Designing a minibinder against a DUF3558 domain

A phenylalanine sits on a loop of our target, a DUF3558 domain-containing protein from Lentzea, offering its ring to a binder. The rest of the site includes strands, further loops and several charged side chains.

The target: MNRPKAVDLKTLDPCTLVTPEVKTALGVRLATPGTPDPEYGAGSKACGNNYEDRTYSSAIHTLLNGGVDRLKRTVGEAELTPLQVAGYPAYLDQRETKNIGPACDIYIDAHDGQLLLVSAFAFAEPKATADGACAQATKLANAVGPVLATK

The starting minibinder, 69 residues long: DDEELFNKYAQQVFAIARRARNEGKVSEETKKELREIKKVFEKLLKSPEVDKEIVKYMLNIIDTLLEMQ

Predicted complex (target, then binder):
Amino acid sequence: MNRPKAVDLKTLDPCTLVTPEVKTALGVRLATPGTPDPEYGAGSKACGNNYEDRTYSSAIHTLLNGGVDRLKRTVGEAELTPLQVAGYPAYLDQRETKNIGPACDIYIDAHDGQLLLVSAFAFAEPKATADGACAQATKLANAVGPVLATK
Amino acid sequence: DDEELFNKYAQQVFAIARRARNEGKVSEETKKELREIKKVFEKLLKSPEVDKEIVKYMLNIIDTLLEMQ
């Protein structure tokens, strides 16, 4: 299905998606620039987020080196659960990494060859769960998706 | 700011963990990167501005990644 608005992520600072309104709604304490992962392509940017609730952290990345086709090759189509985020096609990866703890990744199909990755990772609490990580990632994705559409 | 430093390097560790999940291994180049990041978290363990238990948790993740083939 088509996007509500294709958004070129090449110059997007993902921290700008975490507006004061998003921070208030979700209890985000800090949204600060992170170190880009070279795997995401030249020019990629990252935003690390922490919360008043210290069970989870989250991050937002711009992926500039291939869209949904690359995602399906890297993760595997069978491992991805399709969904919608603010009208955008999106894909959820809930696989656990052995001995590292729960995480949840949501890839938003923002532009041809580009994805916005919204992820949550559990730390601080041994009882944090994969479902909890996905609930947190989903809240953030749904909060920033409408902001993405304005860019 | 120690909290901003934490956020910066924590998301980098999570990105490395994501890559390790996809590849099933951690390259020696990535392990060199993790050892440098580990030094940052070891310094943060002494900071009054960051929760020590969260820093210890991050150090455990780094050590797990360093032990992967």
């Amino acid at each position: 299905m088509n996007r509500p608005k294709a958004v070129d992520l090449k110059t997007l600072d993902p921290c700008t998606l975490v507006t004061p309104e998003v921070k208030t709604a979700l209890g985000v304490r800090l949204a600060t620039p992170g170190t880009p992962d070279p795997e995401y392509g030249a020019g990629s940017k990252a935003c690390g987020n922490n919360y008043e609730d210290r069970t989870y952290s989250s991050a937002i990345h711009t992926l500039l080196n291939g869209g949904v086709d690359r995602l399906k090759r890297t993760v595997g189509e069978a491992e991805l659960t399709p969904l919608q985020v603010a009208g955008y096609p999106a894909y959820l990866d809930q696989r656990e990494t052995k001995n590292i703890g729960p995480a949840c990744d949501i890839y938003i199909d923002a532009h041809d060859g580009q994805l916005l990755l919204v992820s949550a990772f559990a730390f601080a609490e041994p009882k944090a769960t994969a479902d909890g990580a996905c609930a947190q990632a989903t809240k953030l994705a749904n909060a920033v998706g409408p902001v993405l559409a304005t860019k | 700011d120690d909290e901003e430093l934490f956020n910066k390097y924590a998301q980098q560790v999570f990105a490395i963990a994501r890559r390790a999940r996809n590849e099933g291994k951690v390259s020696e180049e990535t392990k060199k990167e993790l050892r440098e990041i580990k030094k940052v978290f070891e310094k943060l363990l002494k900071s009054p501005e960051v929760d020590k238990e969260i820093v210890k948790y991050m150090l455990n993740i780094i050590d797990t990644l360093l032990e992967m083939q």

That ring is the target's Phe123, and the binder meets the site with its first and third helices. Every structure and every effect on binding here is a computer's prediction, not a measurement. All swaps are in the binder, and each mutant is compared with the template, the best design so far.

1. We begin with isoleucine 16 to valine and arginine 21 to asparagine. The mutant is predicted to bind far worse. Binder Arg21 forms salt bridges with the target's Asp93 and Asp105, while the short, neutral asparagine only rests against target Thr97. Position 16 hardly meets the target, so the lost charge pairing is the likelier cause.

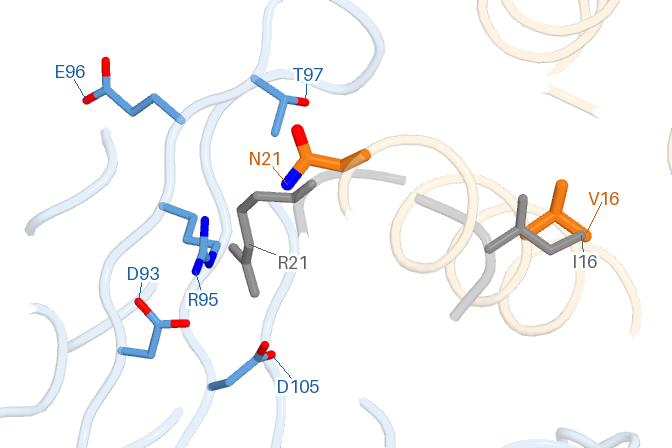
Arginine 21 to asparagine and isoleucine 16 to valine, with target Asp93, Arg95, Thr97 and Asp105; old side chains are gray, new ones orange and target residues blue. Only one of the repeated predictions is pictured each time, with dashes for its possible hydrogen bonds; a bond that most other predictions lack is treated as absent in the text.

2. Next come phenylalanine 14 to tyrosine, alanine 15 to leucine, arginine 18 to tyrosine and tyrosine 57 to methionine. This mutant ranks far worse, and the model cannot place it reliably. In the template, binder Arg18 pairs with target Asp105 and hydrogen-bonds to Tyr40 and Ser119. Losing that network could be costly, but no swap can be singled out.

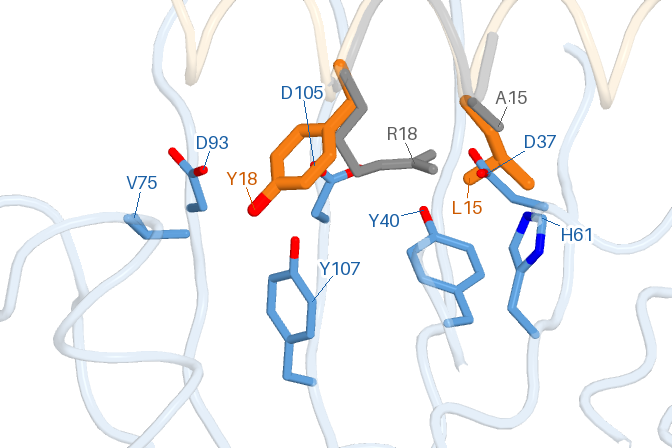
Arginine 18 to tyrosine and alanine 15 to leucine, laid onto the earlier design's pose, near target Asp37, Tyr40 and Asp105.

3. Asparagine 7 to glutamine, with asparagine 22 to tryptophan, is predicted to weaken binding greatly. The glutamine gains hydrogen bonds to target Ser57 and the Asn49 backbone. The tryptophan lies against target Thr74 and Val75 but gives up the asparagine's hydrogen bond to Arg95. Binder Glu3 and Gln12 also lose hydrogen bonds, which may outweigh the gains.

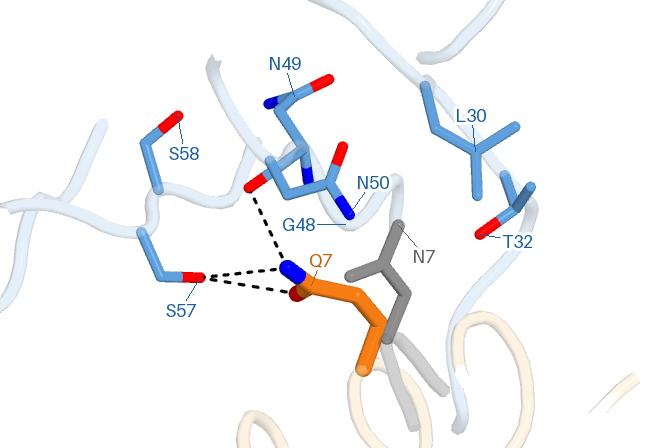
Asparagine 7 to glutamine, with target Asn49, Asn50 and Ser57.

4. With phenylalanine 14 to glutamate and arginine 19 to leucine, the binder is far less likely to bind, by the model. Glutamate still touches the target's Phe121 and Phe123, but it brings a charge to a greasy surface. The leucine forfeits a salt bridge to target Asp37. Either could hurt.

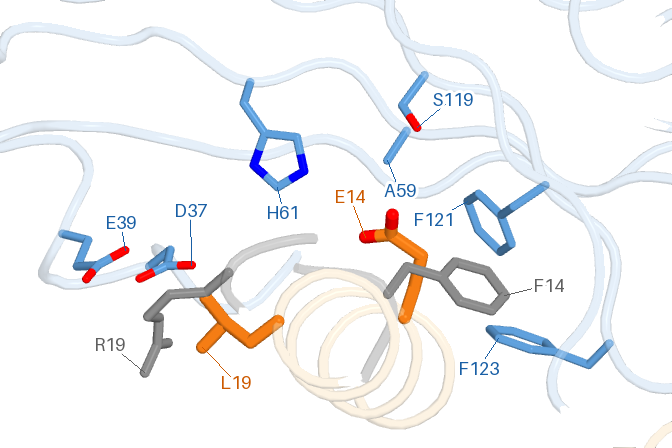
Phenylalanine 14 to glutamate and arginine 19 to leucine, with target Asp37, Phe121 and Phe123.

5. Asparagine 7 to leucine, alone, ranks about the same. The asparagine only grazes the target's Leu30, Thr32, Gly48, Asn49 and Asn50, whereas leucine settles against them. Binder Ile54 meanwhile loses touch with target Arg54. The added packing brings no clear advantage, and we keep the starting template.

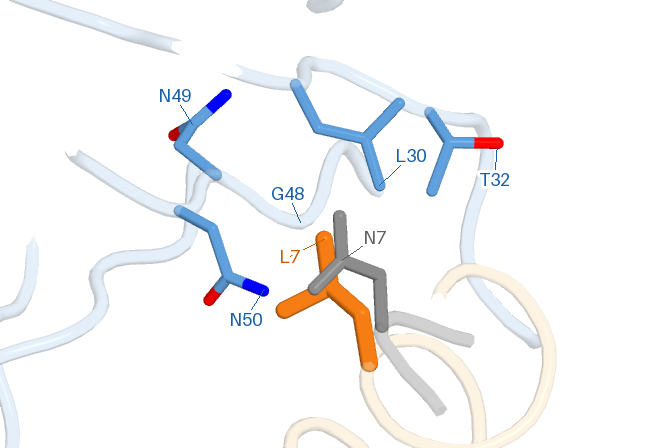
Asparagine 7 to leucine, with target Leu30, Thr32, Gly48, Asn49 and Asn50.

6. Now take phenylalanine 14 to tyrosine and arginine 19 to lysine. The pair underperforms badly in silico. Tyrosine keeps contact with target Phe121 and Phe123, and lysine keeps the salt bridge to Asp37, so the contacts explain little. Perhaps the added hydroxyl is unwelcome among those rings.

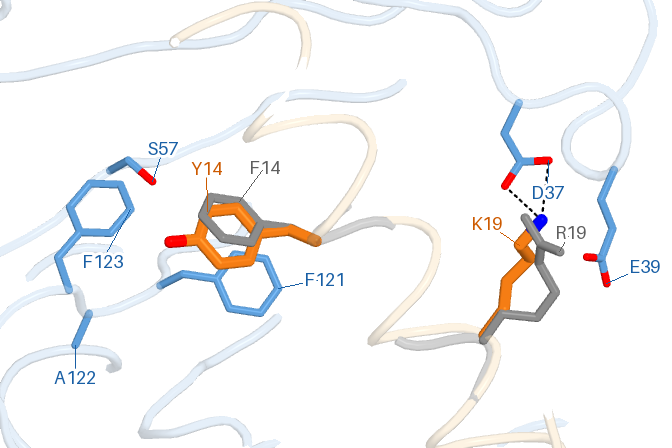
Phenylalanine 14 to tyrosine and arginine 19 to lysine, with target Asp37, Phe121 and Phe123.

7. Alanine 15 to aspartate, together with isoleucine 61 to valine, is predicted to bind better. Where alanine simply touches target Asp37, aspartate also hydrogen-bonds to the target's Tyr40 and His61. On the third helix, the smaller valine keeps target Ile100 but lets go of Phe121. The new hydrogen bonds are a plausible reason, though the swaps come together. Both enter the template.

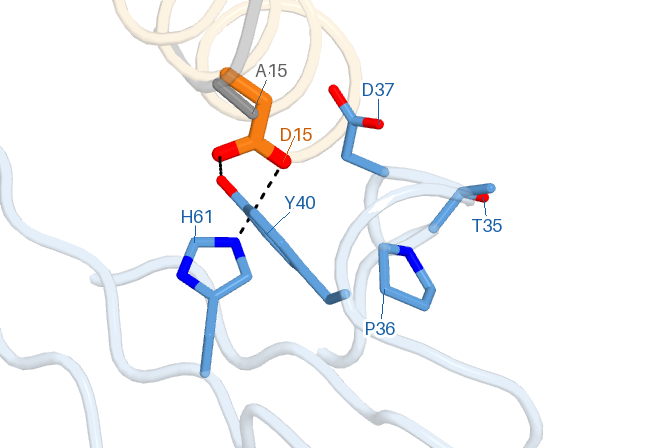
Alanine 15 to aspartate, with target Asp37, Tyr40 and His61.

8. We return to asparagine 7 to leucine, which on this template outperforms in silico. Here the asparagine hydrogen-bonds to target Thr32 and the Gly48 backbone; leucine trades those bonds for broader packing, reaching Leu30 and Asn50 too. Binder Ile54 regains contact with target Arg54. A swap's value evidently can depend on the rest of the design. We carry Leu7 forward.

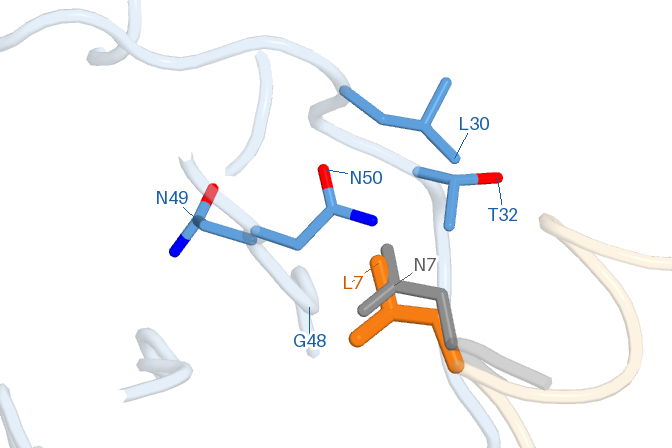
Asparagine 7 to leucine, with target Leu30, Thr32, Gly48 and Asn50.

9. Aspartate 15 to leucine and alanine 17 to serine give a mutant that ranks far worse. Leucine still touches target Asp37 and Tyr40 but cannot hydrogen-bond to Tyr40 or His61, while serine gains contact with target Ile100. Removing the negative charge beside Asp37 seems poor compensation for the lost bonds, although the serine may share the blame.

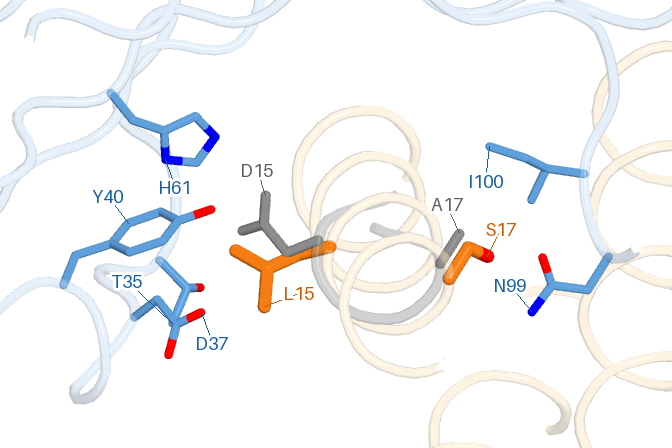
Aspartate 15 to leucine and alanine 17 to serine, with target Asp37, Tyr40, His61 and Ile100.

10. For arginine 19 to tyrosine with asparagine 22 to leucine, predicted binding is much worse. Tyrosine spreads over the target's Asp37, Glu39 and Tyr40, without the salt bridge to Asp37. Leucine touches target Val75 and drops the hydrogen bond to Arg95. Both trade a polar interaction for packing, which probably suits this charged region poorly.

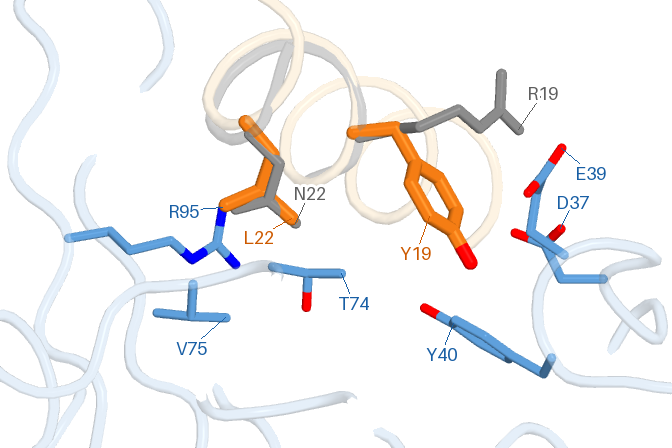
Arginine 19 to tyrosine and asparagine 22 to leucine, with target Asp37, Glu39, Val75 and Arg95.

11. This mutant combines glutamate 4 to asparagine, phenylalanine 14 to methionine, arginine 18 to methionine and asparagine 22 to lysine. By the model, it is far less likely to bind. No dependable pose emerges, so we cannot read new contacts. As in the second mutant, the binder's Phe14 ring and Arg18 charge are both altered, making them suspects.

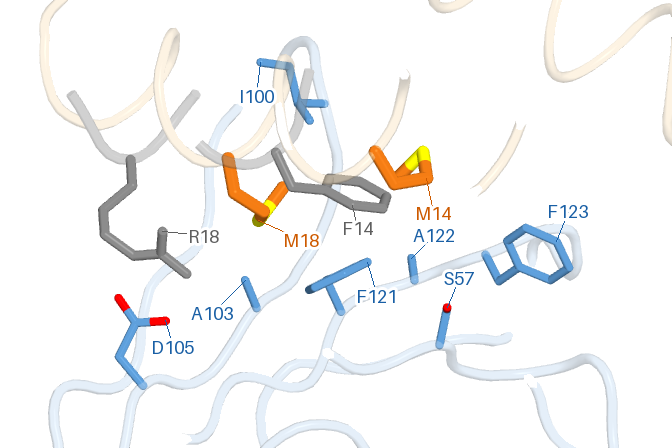
Arginine 18 to methionine and phenylalanine 14 to methionine, with target Asp105, Phe121 and Phe123.

12. Glutamine 11 to glutamate and phenylalanine 14 to serine are predicted to weaken binding sharply. Glutamate preserves the glutamine's contacts with target Ala59 and His61, including the hydrogen bond to His61. Serine touches target Phe121 but no longer Phe123. The loss of a large hydrophobic ring looks the likelier cause, though the new charge may matter.

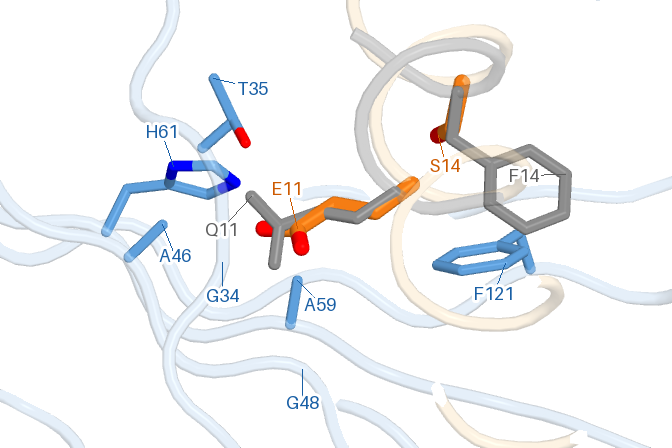
Glutamine 11 to glutamate and phenylalanine 14 to serine, with target Ala59, His61 and Phe121.

13. Aspartate 15 to glycine, on its own, ranks worse. Glycine makes no lasting contact, and the hydrogen bonds to target Tyr40 and His61 disappear. This isolates the aspartate and suggests that its bonds outweigh any repulsion from target Asp37. Glycine may also loosen the binder's helix.

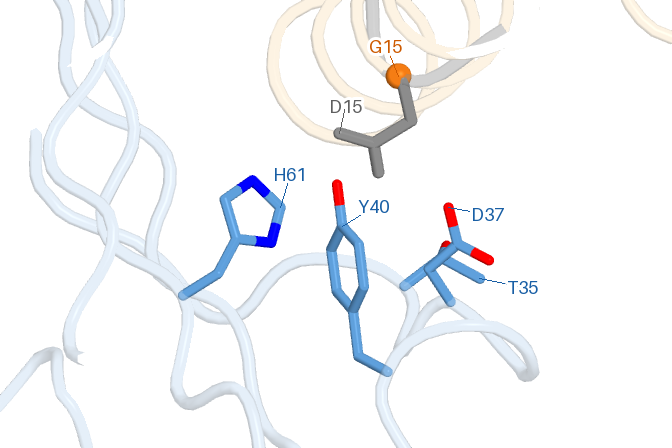
Aspartate 15 to glycine, with target Asp37, Tyr40 and His61.

14. Lysine 8 to leucine, paired with glutamine 12 to aspartate, underperforms in silico. Leucine lies against target Gly34 and Thr35, which lysine only brushes. Aspartate keeps the hydrogen bond to Thr35 but loses glutamine's packing there. Binder Asp15 also loses its bond to target Tyr40, so the cost may partly be indirect.

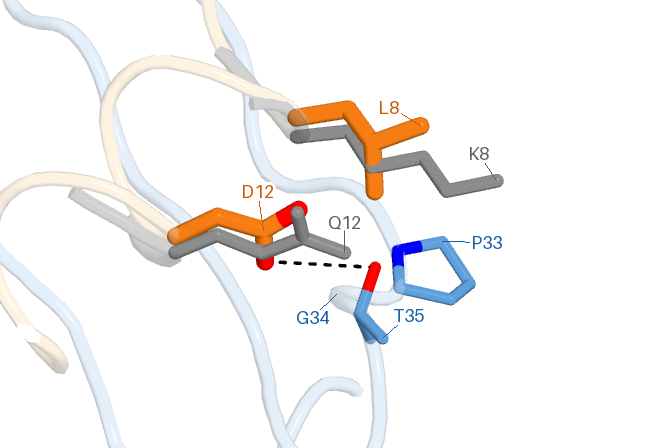
Lysine 8 to leucine and glutamine 12 to aspartate, with target Pro33, Gly34 and Thr35.

15. Here we have phenylalanine 6 to leucine, glutamine 11 to valine, arginine 19 to lysine and arginine 21 to lysine. The result is more likely to bind, by the model. Leucine still meets target Phe123, and valine keeps Ala59 while releasing His61, against which binder Asp15 now packs. The lysines preserve the salt bridges to target Asp37, Asp93 and Asp105. The source of the gain is unclear, and all four swaps join the template. That Lys19 is tolerated here points to Tyr14 as the sixth mutant's trouble.

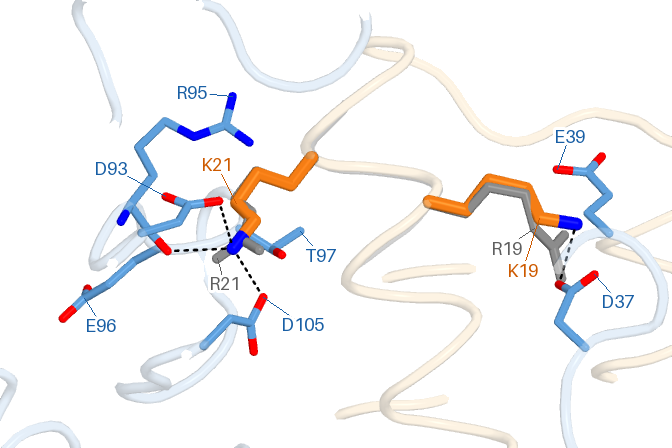
Arginine 21 to lysine and arginine 19 to lysine, with target Asp37, Asp93 and Asp105.

16. Methionine 58 to glutamine leaves predicted binding essentially unchanged. Methionine rests on the target's Phe123, whereas glutamine only skims it and Ala122. This third-helix contact appears dispensable, perhaps because other binder residues also cover the ring. The template stays.

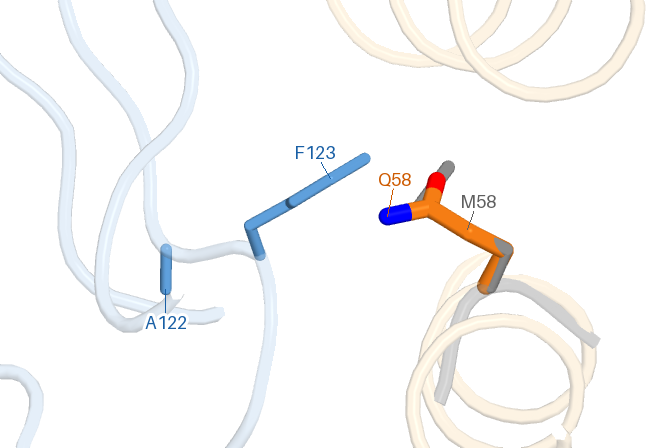
Methionine 58 to glutamine, with target Ala122 and Phe123.

17. With isoleucine 16 to valine and threonine 64 to alanine, the mutant ranks level with the template, which we keep. Neither residue at 16 holds the target, and alanine retains target Asn99 while losing Ile100. The apparent tolerance of Val16 supports our suspicion of Asn21 in the first mutant.

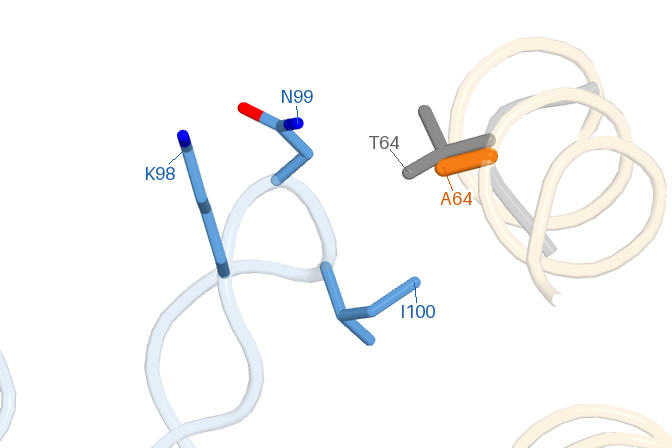
Threonine 64 to alanine, with target Lys98, Asn99 and Ile100.

18. Glutamate 3 to tyrosine plus alanine 17 to lysine is predicted to bind worse. Tyrosine hydrogen-bonds to target Arg54 but abandons the glutamate's salt bridge to Arg29 and hydrogen bond to Asn50. Lysine reaches the backbone of target Ile100 and Gly101, replacing a bond to Thr97. The lost salt bridge is one possible cause, but neither swap is tested alone.

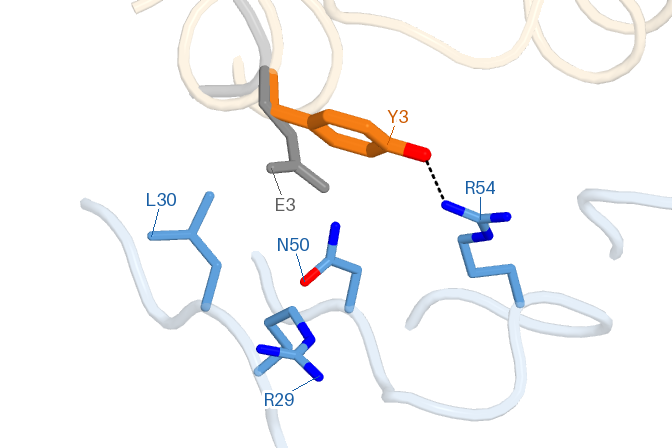
Glutamate 3 to tyrosine, with target Arg29, Leu30, Asn50 and Arg54.

19. Lysine 8 to glutamine ranks no differently to speak of. Lysine brushes the target's Pro33, Gly34 and Thr35, and glutamine is just as loosely placed by Thr32 and Pro33. Neither seems to contribute much, and the template stands.

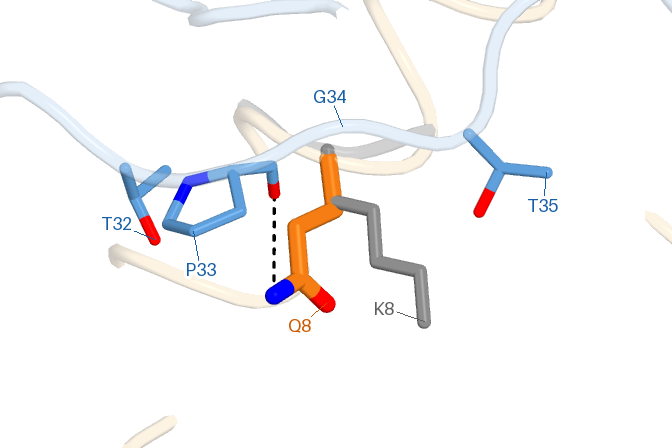
Lysine 8 to glutamine, with target Thr32, Pro33, Gly34 and Thr35.

The best design overall is mutant 15, which ranks far better than the start and has a confidently predicted interface. It carries Leu6, Leu7, Val11, Asp15, Lys19, Lys21 and Val61.

Its sequence: DDEELLLKYAVQVFDIARKAKNEGKVSEETKKELREIKKVFEKLLKSPEVDKEIVKYMLNVIDTLLEMQ

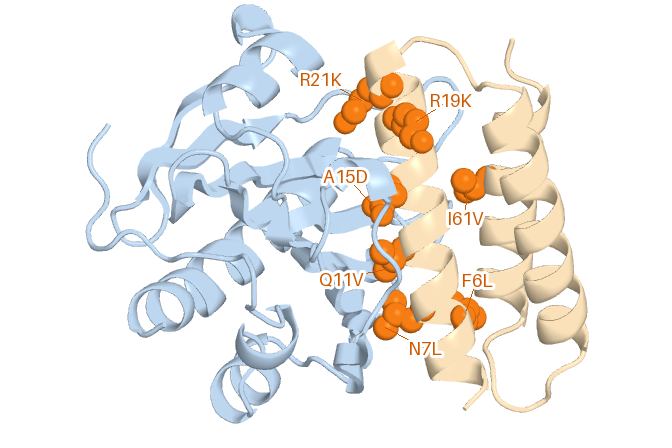
The final complex, with the target pale blue, the binder pale orange and side chains that differ from the start as orange spheres.

So what does this target want? The predictions favor positive charges on the binder's first helix, facing the target's aspartates: arginine at 18 for Asp105, and lysine or arginine at 19 for Asp37 and at 21 for Asp93 and Asp105. They favor aspartate at binder position 15, beside target Tyr40 and His61, and, more tentatively, Glu3 opposite target Arg29 and Asn22 opposite Arg95.

For packing, they favor phenylalanine at binder position 14 against target Phe121, and leucine at 7 over Thr32 and Gly48, at least once Asp15 and Val61 are present. Binder Leu6, Ile54 and Tyr57 cover target Phe123, while Val61 and Leu65 meet Ile100. Binder positions 8, 16, 58 and 64 appear to allow modest changes.

The predictions argue against replacing the binder's Phe14, even with tyrosine, against neutralizing 18, 19 or 21, and against large side chains at 22, though all those swaps come in company with others. Above all, they favor keeping salt bridges and hydrogen bonds in the charged part of the site over trading them for hydrophobic bulk.